Designing a minibinder against a thioesterase superfamily protein

The target is a thioesterase superfamily protein from Bacteroidota.

Target sequence: MTPYFAETRIRWSDLDANRHLANASYMNFTSYARMDYLRHLGIHMRDLMKWNLGPAVLREEFSFFKEGYDNEDIIITVEVTGMSKQGEMFEFTHNLYKKKDGTHMAYSRVLGVWFSMDQRKITPPPTEMLEKFQKVVAQDAKVLSLADLKNLPVKPQNINIEDWL

Starting binder sequence: SRFDGRVFLFEEFIEQFLNFMREQVEGYADSDPEKARRLEELLQAMEEMAERFEEVDFEEMSDEEAEEVLREFSDEFDEYFEEARRILRSS

This is the structural model for those sequences.
Amino acid sequence: MTPYFAETRIRWSDLDANRHLANASYMNFTSYARMDYLRHLGIHMRDLMKWNLGPAVLREEFSFFKEGYDNEDIIITVEVTGMSKQGEMFEFTHNLYKKKDGTHMAYSRVLGVWFSMDQRKITPPPTEMLEKFQKVVAQDAKVLSLADLKNLPVKPQNINIEDWL
Amino acid sequence: SRFDGRVFLFEEFIEQFLNFMREQVEGYADSDPEKARRLEELLQAMEEMAERFEEVDFEEMSDEEAEEVLREFSDEFDEYFEEARRILRSS
């Protein structure tokens, strides 16, 4: 089955000094694709504001295979490849392809959570939203849990800056 | 204010989308100038919306008024987002 996808075009302003698609532009493209996907599922900004619900990305990883060049059309797939039992955690997977010939440009995986925006607290989404996601979650999707947050490869650690000077 | 979380996050969504739209206007400027023009008009409207949202003083209104303002701006954002999707998917 063909995954959902969004379309965009590379422009020279999206390029790094080597005239290839800049890594930061991949993040912008996949962020747009996720917003486009939410709308496709019938989840709009007015719903998120009404539900007091916001997403927070905790980890984004990219693998880059082939360069993108100026004036190329690309497609960006969106798949829900992980979800917690109550839906408060999610994983999106993206693949980027050149539209002209299907060249696989990049792979991305995004781990995130839903937050109560006013309380700044992880929260399950409303049942209505959870049901929409359950219909589209990948057949072999991961079952996520809060323990997966403890297994992130790096945890924050403040330094005493005076020790470095 | 109890609305600070939603205000902050909405401003972030606007900023993310504005950045994306600027890239798309540039992406089509040479190859499809009419699409670029339509996207630029939309971008200008969204920038004006963002400026109006920044000027709202949520602390000087009732909770009911604040909820209505948030709803109205989110509806406006949704309108612009849908129009952008239509333009980007058009031939």

All structures and effects on binding described here come from computer predictions, not from measurements at the bench.

What happens with Ser74→Gly, on the binder's third helix, where the serine rests against the target's Met45, Arg46 and Met49? Predicted affinity falls. Glycine only grazes Met45 and Arg46, although binder Leu70 now reaches Met49. Lost packing and glycine's poor ability to support a helix are plausible causes. The starting design remains the parent, the best design so far and the basis of the next trial.

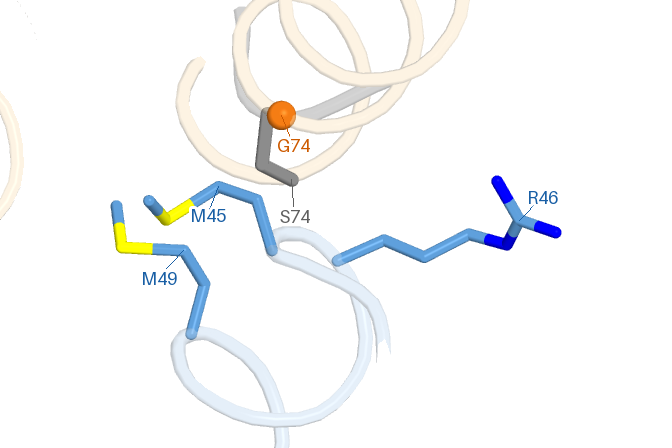
Ser74→Gly, with the old side chain in gray, the new residue in orange and the target's Met45, Arg46 and Met49 in blue. The close-ups each come from a single predicted structure, whose polar contacts are dashed; the description keeps to bonds found in a majority of the models.

One turn along, binder Asp78 forms salt bridges with the target's Arg39 and Arg46, touches His44 and Met45, and hydrogen-bonds to the backbone of Met45 and Arg46. What does Asp78→Trp do? Predicted affinity falls sharply, and the parent stays. The variant cannot be placed reliably on the target, so its contacts are unknown. A bulky, neutral ring probably cannot replace a small carboxylate that both pairs with charges and accepts hydrogen bonds.

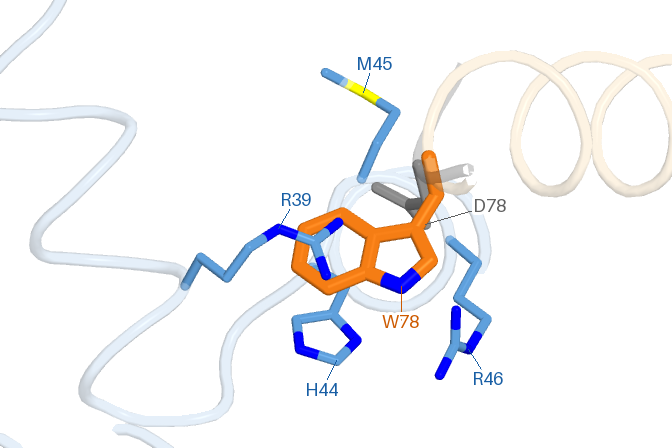
Asp78→Trp laid onto the parent's pose, beside target Arg39, His44, Met45 and Arg46.

Binder Arg71, also on the third helix, has no lasting contact with the target. How does Arg71→Leu fare? It brings a large rise in predicted affinity and becomes the parent. Leucine settles against the target's Arg46, Met49 and Lys50. Binder Leu70 also meets Met49, and binder Glu26 gains a salt bridge to target Arg11. Leucine likely suits the methionine and the hydrocarbon stems of the two basic residues, whose charges would repel an arginine.

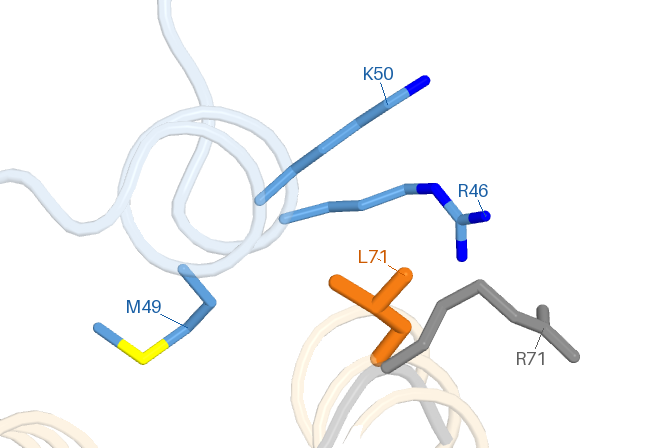
Arg71→Leu with target Arg46, Met49 and Lys50.

On the binder's first helix, Leu9 touches target Met49, Gly54 and Met117, while Gly27 skims target Arg9, Arg11 and Asn71. Binder Asp78 engages target Arg39, His44 and the backbone of Met45 and Arg46. What follows from Leu9→Phe/Gly27→Ala/Asp78→Gln?

Predicted affinity falls steeply, so the set is dropped. The binder sits differently: Phe9 meets target Gly54, Ala56, Phe115 and Met117, Ala27 has no stable partner, and Gln78 moves to target Met117 and Arg120. Losing the aspartate's bonds may explain the shift, but this trial cannot separate the changes.

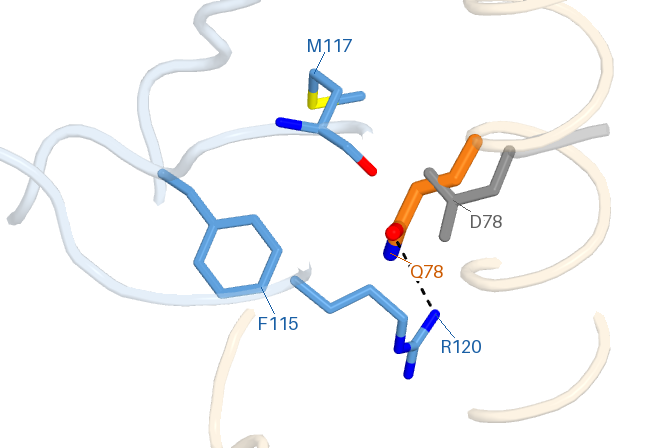
Asp78→Gln, with the old binder laid onto the new pose, near target Phe115, Met117 and Arg120.

What about Glu23→Ser/Gly27→Ala/Arg85→His? On the binder's first helix, Glu23 pairs with target Arg11 and hydrogen-bonds to Asn28 but lies near the target's negative Asp14, and Gly27 makes only its glancing contacts. On the third, Arg85 bonds to target Tyr4 and Asp36 but sits against the target's positive Arg39.

Predicted affinity rises, and all three changes enter the parent. Ser23 touches target Arg11, Ala27 fits against target Arg9 and Arg11, and His85 hydrogen-bonds to target Asp36 and Arg39. Binder Arg89 gains a salt bridge to target Glu7, while a few contacts elsewhere disappear. Relief of like-charge repulsion and closer packing by alanine could both contribute, though no single change can take the credit.

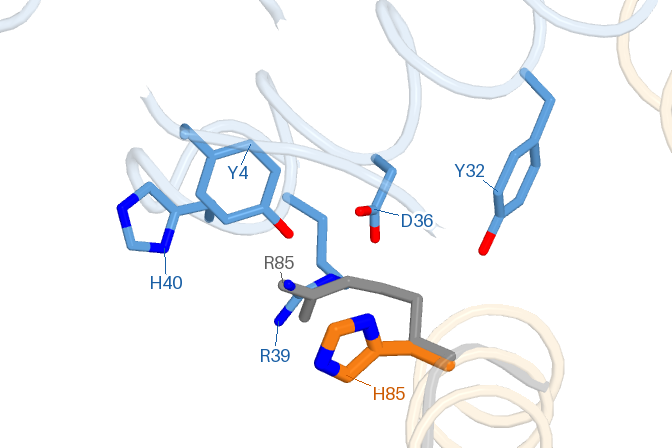
Arg85→His among target Tyr4, Tyr32, Asp36, Arg39 and His40.

In this parent, binder Ser74 lies against target Met45 and Arg46. What does Ser74→Gly do here? Predicted affinity is about the same, and serine is kept. Glycine again makes only faint contact, while binder Phe13 gains target Leu48 and binder Leu70 loses target Met49. Perhaps the changes adopted since the first trial, including nearby Leu71, make the serine less necessary.

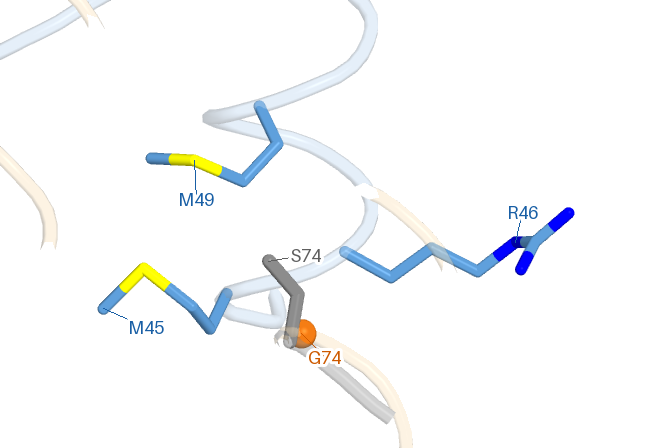
Ser74→Gly beside target Met45, Arg46 and Met49.

Binder Glu55 sits on the second helix, without a regular partner on the target. Does Glu55→Gln matter? Predicted affinity holds steady, and the parent stands. Glutamine finds no partner either, so this charge is probably too remote to count.

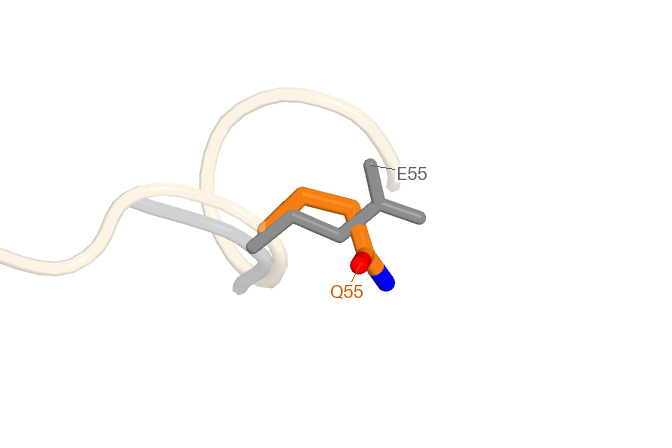
Glu55→Gln, with no target residue near enough to draw.

How does the binder respond to Leu9→Ile, where the leucine touches target Met49 and Met117? There is little change in predicted affinity, and leucine stays. Isoleucine keeps Met117 and trades Met49 for target Phe115, apparently an even exchange of hydrophobic contacts.

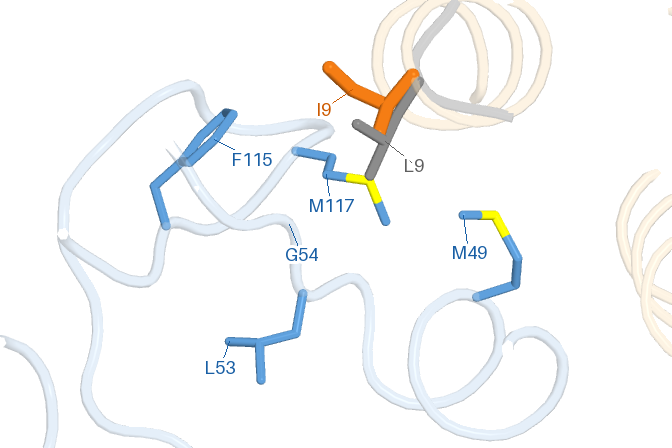
Leu9→Ile with target Met49, Leu53, Gly54, Phe115 and Met117.

Arg6, on the binder's first helix, bonds to the backbone of target Met49, touches Asn52 and forms a salt bridge with Asp118. On the third helix, Phe77 leans on target Met45, and Asp78 holds the backbone of Met45 and Arg46. What comes of Arg6→Lys/Phe77→Ser/Asp78→Asn?

A large fall in predicted affinity rules out the set. Lys6 keeps the backbone bond but loses Asp118, and Ser77 scarcely reaches Met45. Asn78 bonds to target His44 instead of the backbone. Any of these losses could matter, and their shares are unknown.

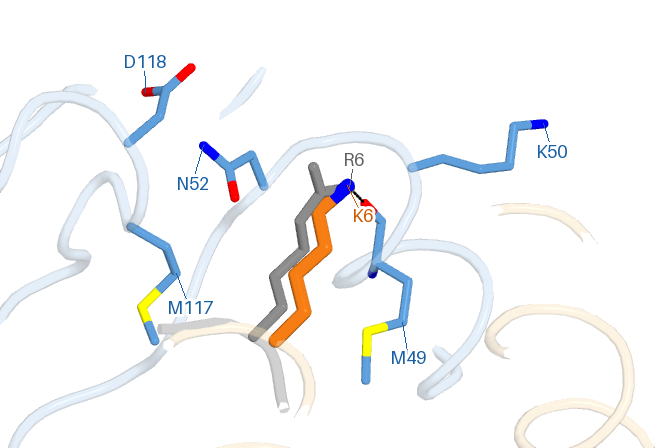
Arg6→Lys near target Met49, Lys50, Asn52, Met117 and Asp118.

Binder Phe13, on the first helix, lies among target Met35, Met45 and Pro55. What is the effect of Phe13→Ala? Predicted affinity hardly moves, and the parent is retained. Alanine keeps just a trace of contact with Met45. The contacts do not explain why losing the ring costs so little.

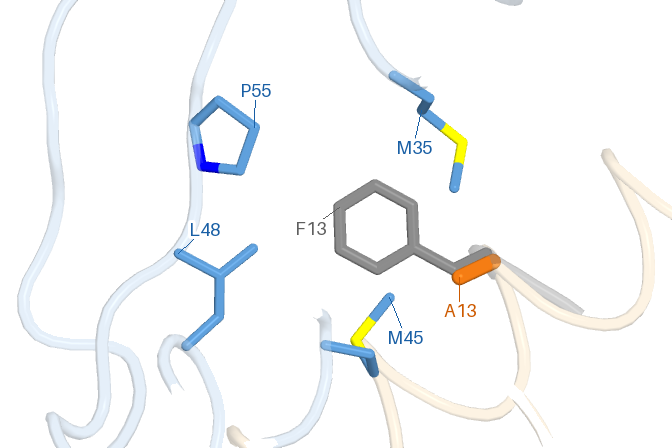
Phe13→Ala with target Met35, Met45, Leu48 and Pro55.

Glu82, on the binder's third helix, forms a salt bridge with target Arg39. What if Glu82→Lys reverses its charge? Predicted affinity stays level, and the change is not adopted. Lysine only brushes Arg39. The bridge may be worth little, and a flexible lysine can presumably keep its charge away from the arginine.

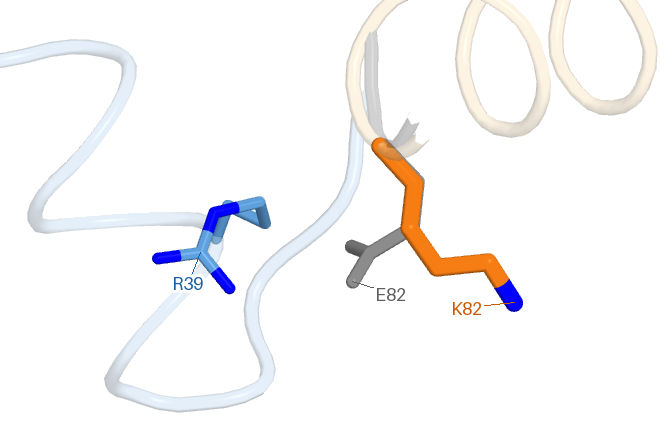
Glu82→Lys beside target Arg39.

On the first helix, binder Glu26 pairs with target Arg11 and hydrogen-bonds to both the side chain and backbone of target Ser13. How does Glu26→Ala turn out? It leaves predicted affinity much as it was, so glutamate remains. Alanine gives up those bonds and hardly reaches Arg11. They may do little more than repay the cost of taking polar groups out of water.

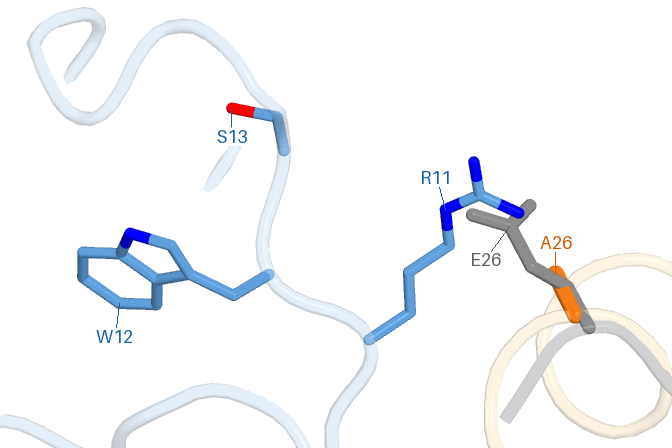
Glu26→Ala with target Arg11, Trp12 and Ser13.

What does Glu82→Leu do, putting a hydrophobic side chain where the binder pairs with target Arg39? Predicted affinity is essentially unchanged, and the parent carries on. Leucine makes minimal contact with Arg39, and binder Ser31 gains a hydrogen bond to target Asn71. Together with the lysine trial, this suggests that the salt bridge is dispensable.

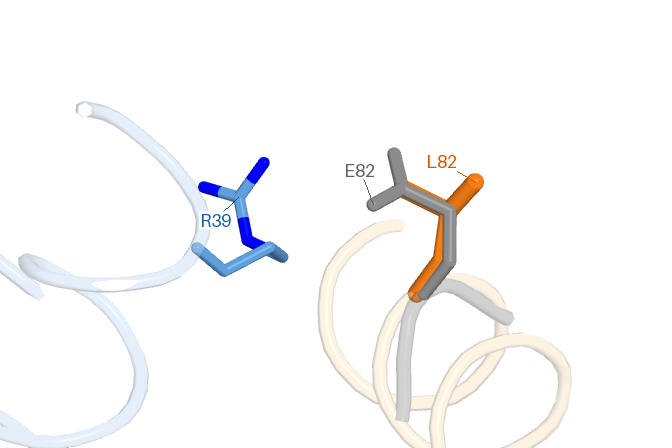
Glu82→Leu beside target Arg39.

In the current parent, binder Asp78 touches target His44 and Met45 and bonds to the backbone of Met45 and Arg46. What happens with Asp78→Leu? Predicted affinity falls a long way, and aspartate stays. Leucine contacts only His44, and some contacts along the binder's first helix rearrange. Met45 and Arg46 begin a target helix, where exposed backbone NH groups favor a negatively charged acceptor. Aspartate probably caps that helix, which leucine cannot do despite its similar shape.

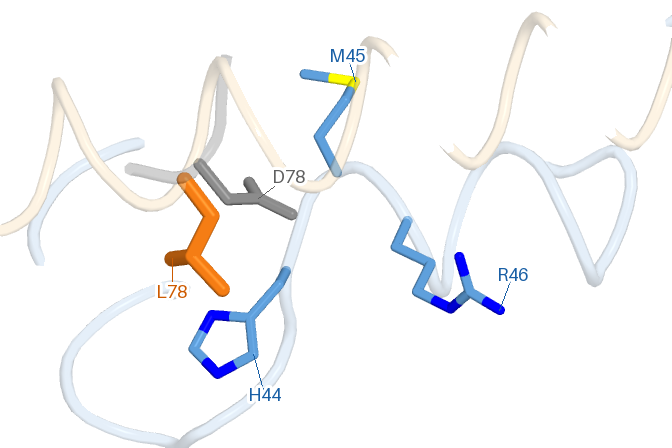
Asp78→Leu with target His44, Met45 and Arg46.

On the binder's first helix, Gln16 lightly contacts target Ser31, and Ala27 rests against target Arg9 and Arg11. Binder Asp78 has its bonds to the target backbone. How does Gln16→Ser/Ala27→Met/Asp78→Leu compare with the parent? The fall in predicted affinity is large, and the set is discarded. No dependable bound arrangement emerges. Asp78→Leu could account for the fall, given its effect alone, so the other two changes cannot be judged.

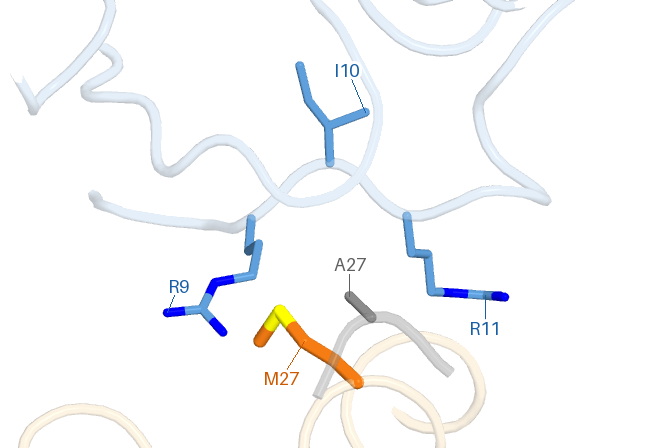
Ala27→Met near target Arg9, Ile10 and Arg11.

What results when Ser74→Tyr enlarges the binder residue lying against target Met45 and Arg46? Predicted affinity falls heavily, and serine is retained. Tyrosine keeps both partners and adds target Met49, as does binder Phe13. However, binder Arg6 loses its bond to the Met49 backbone and its contact with target Asn52, and binder Phe10 loses Met49. The ring seems to crowd a site that accommodates serine or, in this parent, glycine.

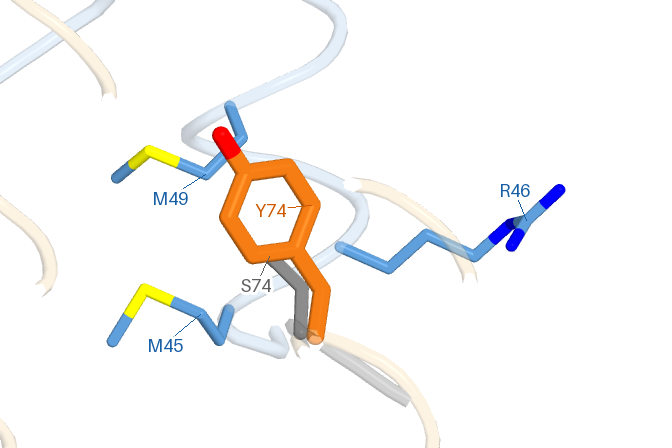
Ser74→Tyr with target Met45, Arg46 and Met49.

Phe13→Tyr adds a hydroxyl to the binder ring that contacts target Met35, Met45 and Pro55. What does it do? Predicted affinity remains about equal, and phenylalanine is kept. Tyrosine has the same partners, and binder Gln16 regains a hydrogen bond to target Ser31. With alanine also tolerated, this position appears permissive.

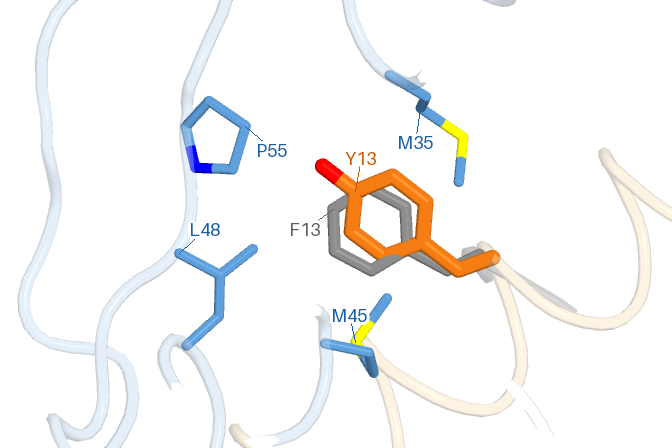
Phe13→Tyr among target Met35, Met45, Leu48 and Pro55.

The best design overall carries Glu23→Ser/Gly27→Ala/Arg71→Leu/Arg85→His. Its predicted affinity is far above that of the starting binder, and its interface is modelled with confidence.

Final binder sequence: SRFDGRVFLFEEFIEQFLNFMRSQVEAYADSDPEKARRLEELLQAMEEMAERFEEVDFEEMSDEEAEEVLLEFSDEFDEYFEEAHRILRSS

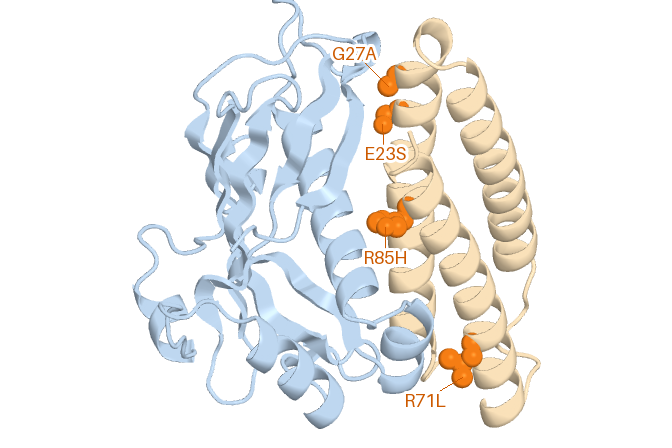
The whole final complex, with the target pale blue, the binder pale orange and the side chains that differ from the start as orange spheres.

The predictions favor a binder that holds the target's stretch from His44 to Lys50 with its third helix. Binder position 78 needs aspartate to bond to the target backbone, as every variant lacking it fares far worse. Position 71 favors leucine over arginine against target Arg46, Met49 and Lys50. Between them, position 74 favors a small residue, with serine safer than glycine.

Around this core, the favored design combines small side chains at binder positions 23 and 27 with histidine at 85, a benefit seen only as a group. Binder Arg6 and Phe77 are prudent to keep, though neither is tested alone. The binder's Phe10, Phe17, Phe20, Phe81 and Leu88 supply hydrophobic contacts around target Tyr32, Met35, Met45 and Met49, but their importance is untested. Binder positions 9, 13, 26, 55 and 82 tolerate the single changes tried, without gain. The predictions argue against replacing Asp78, putting a bulky ring at 74 or leaving a positive charge at 71.